Editing a nanobody against bacterial glutaredoxin

The starting design is a nanobody (VHH) modelled against a patch of loops and helices on a bacterial glutaredoxin. All structures and binding effects described here are inferred by computation, and none has been measured.

Target sequence: MATVEIYASPYCGYCHRAKRLLQDRNIPFEEIDVVMDPKRRQEMVQRAGGAQTVPQVFINGRHIGGSDQLAELDRAGRLQALLDTPENAAGADPA

Starting nanobody: QWQLVESGGGLVQAGGSLRLSCTASGFTDEIALMGWYRQTAGNEREWVAFILADGGTIYADSVKGRFTISRDNAKNTVYLQMNSLKPEDTAVYYCATLAPEKGGEMLYWGQGTPVTVSS

Modelled complex:
Amino acid sequence: MATVEIYASPYCGYCHRAKRLLQDRNIPFEEIDVVMDPKRRQEMVQRAGGAQTVPQVFINGRHIGGSDQLAELDRAGRLQALLDTPENAAGADPA
Amino acid sequence: QWQLVESGGGLVQAGGSLRLSCTASGFTDEIALMGWYRQTAGNEREWVAFILADGGTIYADSVKGRFTISRDNAKNTVYLQMNSLKPEDTAVYYCATLAPEKGGEMLYWGQGTPVTVSS
Repeated sequence: MATVEIYASPYCGYCHRAKRLLQDRNIPFEEIDVVMDPKRRQEMVQRAGGAQTVPQVFINGRHIGGSDQLAELDRAGRLQALLDTPENAAGADPA
Repeated sequence: QWQLVESGGGLVQAGGSLRLSCTASGFTDEIALMGWYRQTAGNEREWVAFILADGGTIYADSVKGRFTISRDNAKNTVYLQMNSLKPEDTAVYYCATLAPEKGGEMLYWGQGTPVTVSS
């Protein structure tokens, strides 16, 4: 089963948009609240290559980016392929 | 340049009250969320209370019923009324905002104001 993690805040419109996209496609995810747990924000920044904003989405350990990047991946029809690709597999970088 | 300026900290006896304030300036967009964290010596920073632009409030369980957060949107100022203070409320209190940045939102912090509650 794919592992989807989203670093987010419940008070962030971009975060709601990213979560709604996943929910509409019945993709389970773990939400990590960086406002309520500020040490998880530092974890996010490290995993996201220095990005400091929410949301930040990870699929099977791969950094997807924020809400816009997730939406573009979905629009391009590539989201399911990433979900089906095992953790740490090479060549799944959406850039 | 953005700024978060806290005030109102100090020394108070257990059972007493303090009112913290924080004024935000230099943010180009409307601030959607303002609030407070606190940090005790040797521990990690923890959230205390937040208020949204629409007036919605949330509180940590440890302060519910004792602390009240309010916001003056015209002044971009948030207040934390702290009543029935306990020695375990002793901490540095940090003002924070969640504000838009390109492609997302970012959490900003103030410099902190110390609060000491003596027994």

Residues are numbered sequentially along each chain, not by an antibody scheme. The binder's Leu33 (CDR1), Leu52 (CDR2) and Leu98 (CDR3) gather around target Tyr11. Binder Trp47, Phe50 and Ile58 cover target Met36, with Phe50 also reaching Val35. In the framework, Tyr37 hydrogen-bonds to the backbone of target Val35 and rests on Pro38, while Glu44 lies against target Lys39. Along CDR3, Glu101, Glu105 and Met106 meet target Thr53, Cys12 and Gln52 respectively, and the backbone of Glu105 hydrogen-bonds to that of target Val54.

1. Q: Binder Gly103, in CDR3, only grazes target Tyr14 and Val54. What does Gly103Arg do?

A: The edit is predicted to be tolerated, with little change, so the start remains the working design. Arg103 lies against target Tyr14, hydrogen-bonds to it and forms a salt bridge with Asp68, while binder Leu107 settles against target Arg41. The new positive charge also comes close to target Arg17, and that repulsion may cancel the gains.

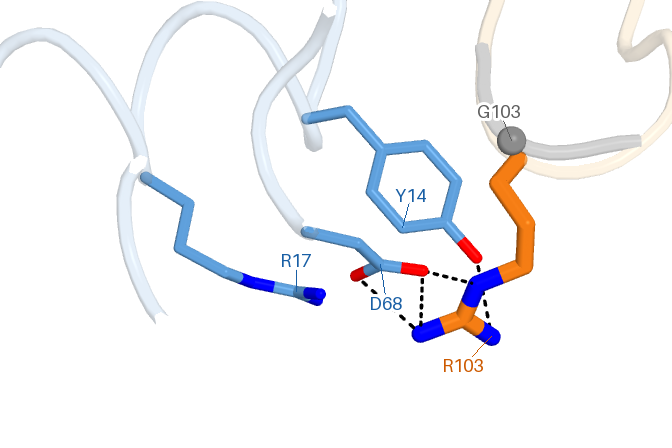
Gly103Arg with target Tyr14, Arg17 and Asp68, showing the old side chain in gray, the new one in orange and target residues in blue. Throughout, dashed lines are the polar contacts of just the one model drawn; the text counts only contacts that most of the models share.

2. Q: Next in the binder's loop, Gly104 brushes target Tyr14, Thr53 and Val54. How does Gly104Phe fare?

A: This variant underperforms in silico and is set aside. Phe104 presses against target Thr53, Val54 and Gly66, and binder Met106 also reaches Thr53. Accommodating the ring may cost the loop more than these contacts repay.

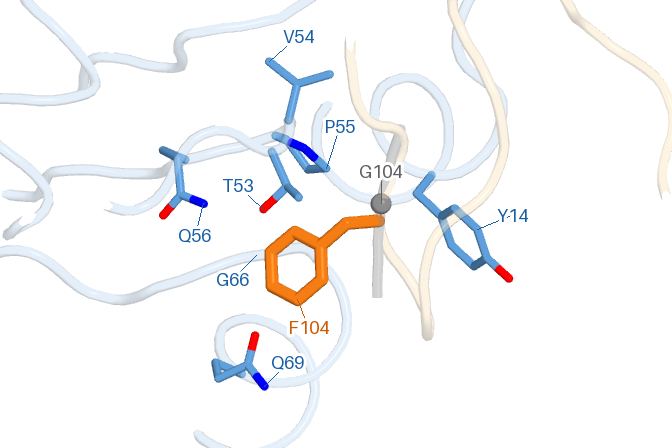
Gly104Phe among target residues including Tyr14, Thr53, Val54 and Gly66.

3. Q: Leu52, in the binder's CDR2, rests on target Tyr11. What follows from Leu52Phe?

A: The variant is expected to be a weaker binder, and leucine stays. It cannot be placed reliably on the target, so its contacts are unknown. Aromatic rings can stack, but the space beside Tyr11 may suit a smaller aliphatic group.

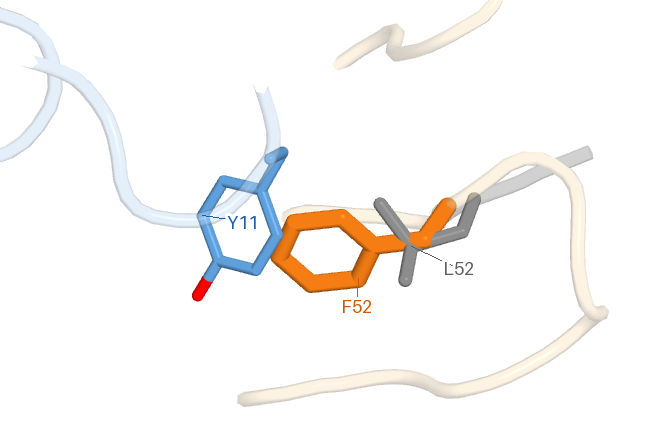
Leu52Phe beside target Tyr11, with the variant laid onto the earlier design's pose.

4. Q: Binder Phe50, also in CDR2, covers target Val35 and Met36. What happens when Phe50Tyr adds a hydroxyl?

A: The edit is predicted to be severely damaging and is dropped. No dependable binding geometry emerges. A plausible reason is that the hydroxyl must shed water against these nonpolar side chains without finding a hydrogen-bond partner.

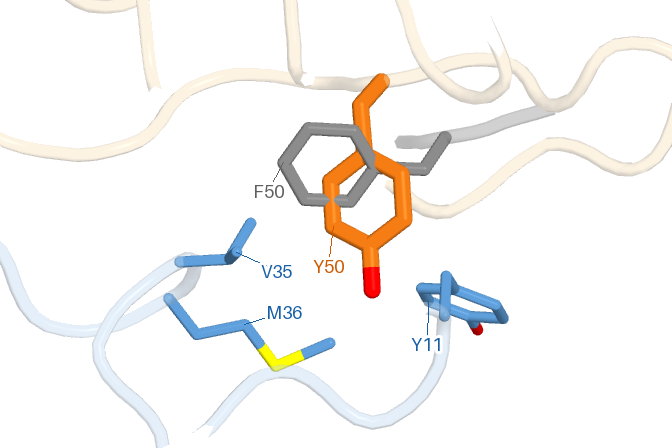
Phe50Tyr with target Tyr11, Val35 and Met36.

5. Q: Leu107, late in the binder's CDR3, makes only glancing contact with target Arg41. How does Leu107Phe compare?

A: It is predicted to diminish binding, so the working design keeps leucine. An aromatic face can pair with arginine, but this complex is too uncertain to show such a pairing or to explain the loss.

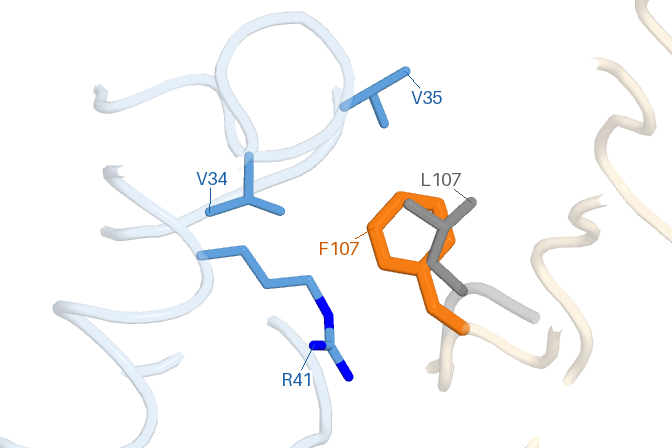
Leu107Phe with target Val34, Val35 and Arg41.

6. Q: Gly104Ala adds a methyl group where the binder's CDR3 skims target Tyr14, Thr53 and Val54. What is the effect?

A: The variant underperforms the working design in silico and is not kept. Its placement is unresolved. Since both alanine and phenylalanine lose ground here, the loop may need glycine's backbone freedom or the close approach it allows.

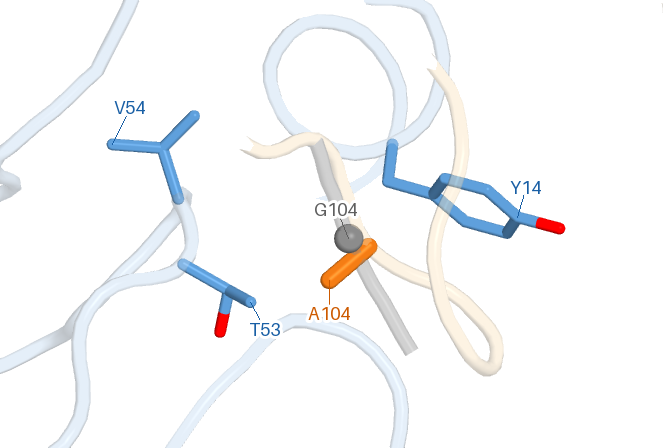
Gly104Ala with target Tyr14, Thr53 and Val54.

7. Q: Binder Gly103 lies at the edge of contact with target Tyr14 and Val54. What does Gly103Tyr bring to CDR3?

A: A weaker binder is expected, and glycine stays. The model offers no trustworthy contacts. Because arginine is tolerated here, size alone is an unlikely cause; a rigid ring may be harder to fit than a flexible chain.

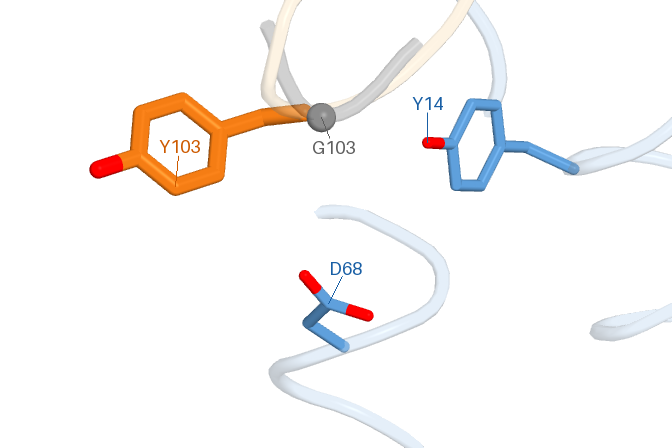
Gly103Tyr with target Tyr14 and Asp68.

8. Q: Leu52Ile moves the branch point of the CDR2 side chain that leans on target Tyr11. How does the binder respond?

A: The edit is predicted to be advantageous and enters the working design. Ile52 leans on the same tyrosine, so the contacts alone do not explain the gain. Branching nearer the backbone may improve the fit or steady the loop.

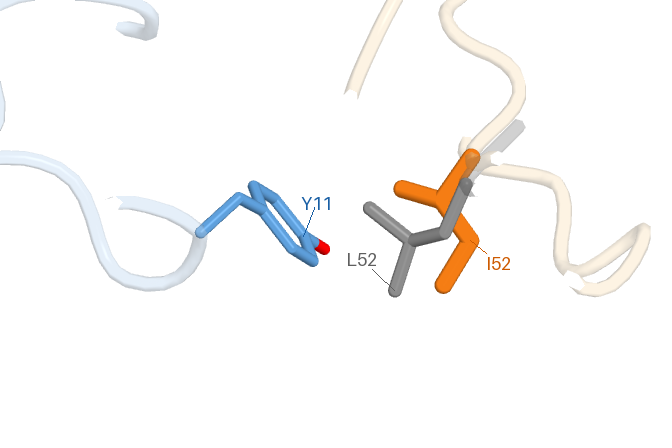
Leu52Ile beside target Tyr11.

9. Q: Binder Met106, in CDR3, lies along target Gln52. What comes of Met106Tyr?

A: Binding is predicted to diminish, and methionine is retained. Tyr106 hydrogen-bonds to target Gln52 and sits against both it and Thr53. These added contacts do not account for the loss, though a stiff ring might fit this surface less comfortably than a pliable chain.

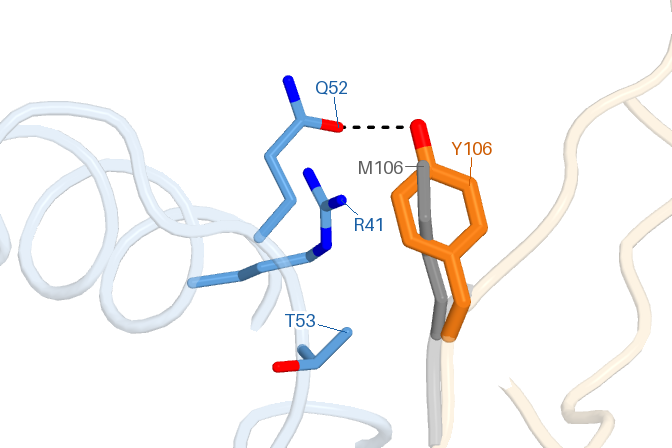
Met106Tyr with target Arg41, Gln52 and Thr53.

10. Q: In the working design, Leu33 of CDR1 touches target Tyr11 and Val35. How does Leu33Tyr perform?

A: It underperforms by a wide margin in silico and is discarded. The variant has no well-defined position on the target. Leucine probably fits a confined hydrophobic space that a larger, polar-tipped ring would crowd.

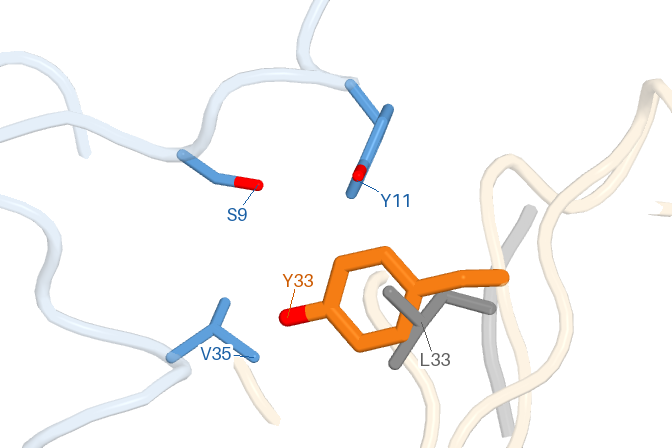
Leu33Tyr with target Ser9, Tyr11 and Val35.

11. Q: Gly103 in the binder's CDR3 now lightly brushes target Tyr14 and Asp68. What does Gly103Pro do?

A: This variant is expected to be a much weaker binder, so glycine remains. Its contacts cannot be read with confidence. Proline restricts the backbone and removes an amide hydrogen, either of which could upset the shape of the loop.

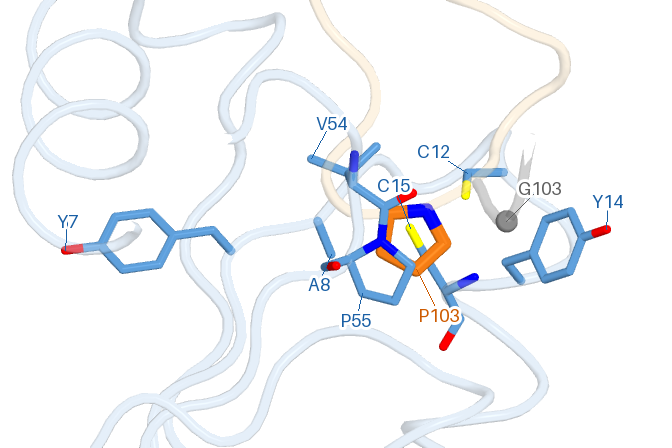
Gly103Pro laid onto the earlier design's pose, near target residues including Cys12, Tyr14, Cys15 and Val54.

12. Q: Binder Glu105, in CDR3, sits against target Cys12 and shares a backbone hydrogen bond with target Val54. What results from Glu105Ala?

A: The edit is predicted to boost binding greatly and joins Leu52Ile in the working design. Ala105 preserves both interactions. Elsewhere, binder Leu98 takes over from Leu33 in touching target Val35, and binder Phe50 loses contact with target Met36. The likely explanation is that a methyl group suffices beside Cys12, whereas glutamate brings a charge that is costly to bury without a partner.

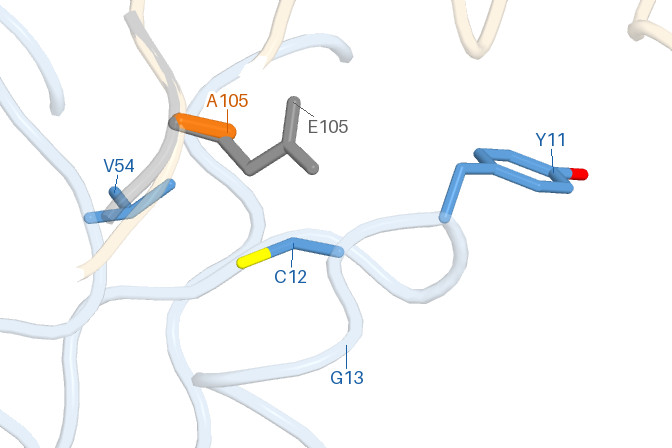
Glu105Ala with target Tyr11, Cys12, Gly13 and Val54.

13. Q: Leu33 in the binder's CDR1 still contacts target Tyr11. How does Leu33Lys fare?

A: The edit is predicted to be highly damaging and is left out. No reliable arrangement of the complex is found. With tyrosine also poor here, the position appears to favor a compact nonpolar side chain, and lysine would bring a charge into that hydrophobic cluster.

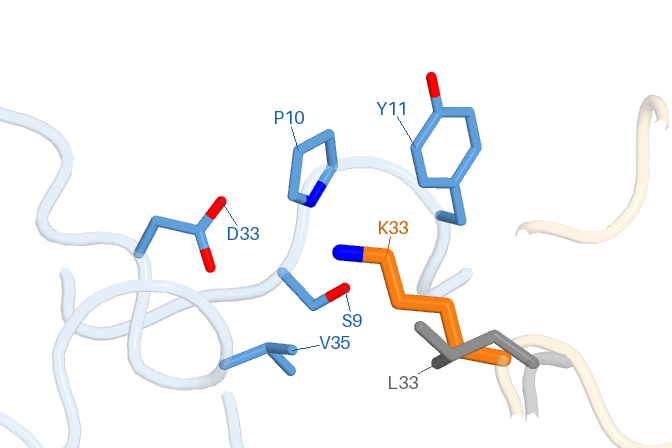
Leu33Lys with target Ser9, Pro10, Tyr11, Asp33 and Val35.

14. Q: Binder Ile52, in CDR2, rests against target Tyr11. What is the effect of Ile52Tyr?

A: A far weaker binder is expected, and isoleucine stays. Tyr52 still meets Tyr11, while the contact with target Val35 passes from binder Leu98 back to Leu33. Together with the phenylalanine result, this suggests that a ring here disturbs the fit around Tyr11.

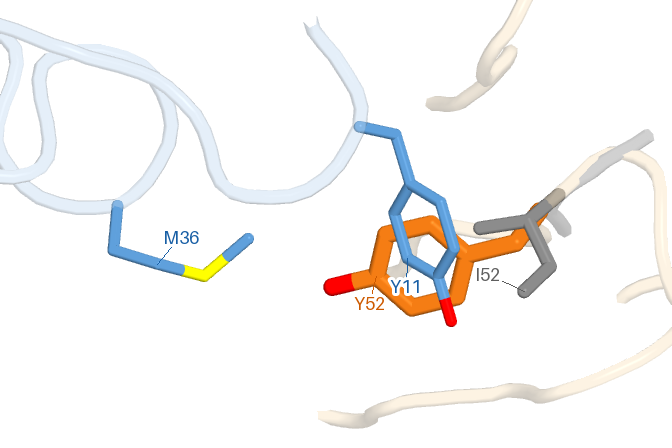
Ile52Tyr with target Tyr11 and Met36.

15. Q: With Ile52 and Ala105 in place, binder Gly104 makes faint contact with target Cys12, Tyr14, Val54 and Pro55. How does Gly104Phe behave in this setting?

A: It underperforms sharply in silico and is rejected. Phe104 lies against target Thr53, while binder Glu101 loses its contact with that residue. The ring may push the loop out of place, again pointing to a preference for glycine.

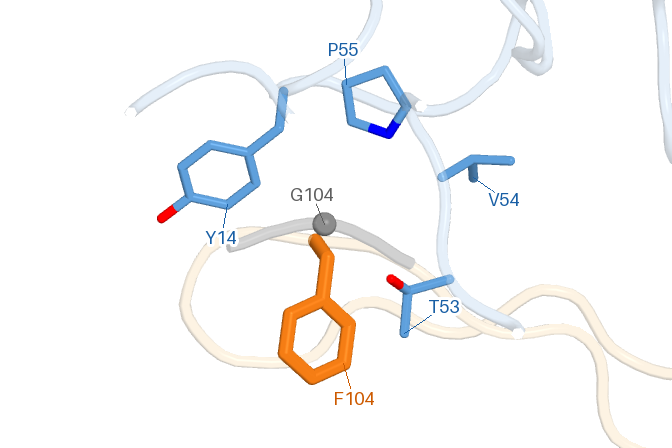
Gly104Phe with target Tyr14, Thr53, Val54 and Pro55.

16. Q: Met106 in the binder's CDR3 still runs along target Gln52. What does Met106Arg do?

A: The variant outperforms the working design in silico and replaces it. Arg106 keeps the contact with Gln52 and adds a hydrogen bond to it. Tyrosine also makes such a bond yet loses ground, so the advantage may lie in arginine's flexibility or charge. The comparison is imperfect, because only the arginine variant carries Ala105.

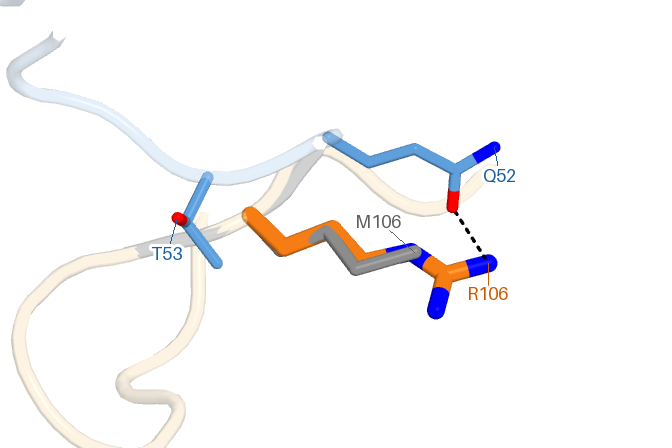
Met106Arg with target Gln52 and Thr53.

The best design overall carries Leu52Ile, Glu105Ala and Met106Arg. It is expected to be a much stronger binder than the start, and its interface is modelled with confidence.

Final nanobody: QWQLVESGGGLVQAGGSLRLSCTASGFTDEIALMGWYRQTAGNEREWVAFIIADGGTIYADSVKGRFTISRDNAKNTVYLQMNSLKPEDTAVYYCATLAPEKGGARLYWGQGTPVTVSS

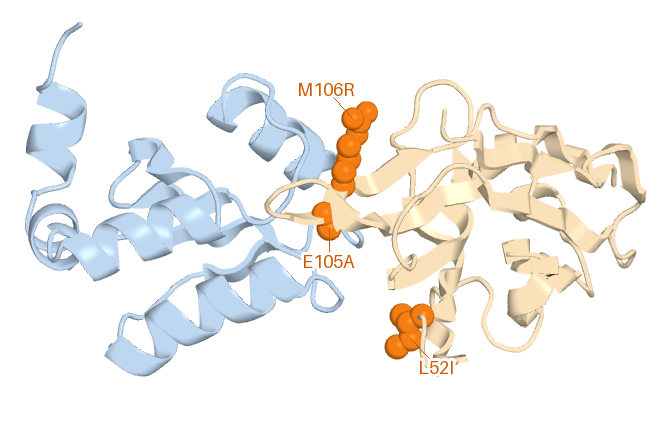
The whole final complex, with the target in pale blue, the binder in pale orange and the side chains that differ from the start as orange spheres.

Against this target, the predictions favor a compact aliphatic cluster around Tyr11, supplied by binder Ala32, Leu33, Ile52 and Leu98. Beside it, binder Phe50 and Leu98 cover target Val35, and binder Trp47 covers target Met36. Framework Tyr37 bonds to the Val35 backbone and touches target Pro38, while Glu44 and Trp109 meet target Lys39 and Arg41. Of these binder positions, only 33, 50 and 52 are varied here, so preferences at the others remain untested.

In CDR3, where Glu101 rests on target Thr53, the predictions favor glycine or flexible arginine at 103 and glycine at 104. Position 105 does best with small, uncharged alanine against target Cys12, its backbone bonded to target Val54. Position 106 does best with a long, flexible hydrogen-bond donor, arginine, facing target Gln52.

The predictions argue against aromatic replacements at binder positions 33, 52, 103, 104, 106 and 107, as well as lysine at 33, glutamate at 105, a ring hydroxyl at 50 and proline at 103. Extra contacts alone are a poor guide on this surface, where every predicted gain preserves the edited residue's existing contacts while changing its shape or charge.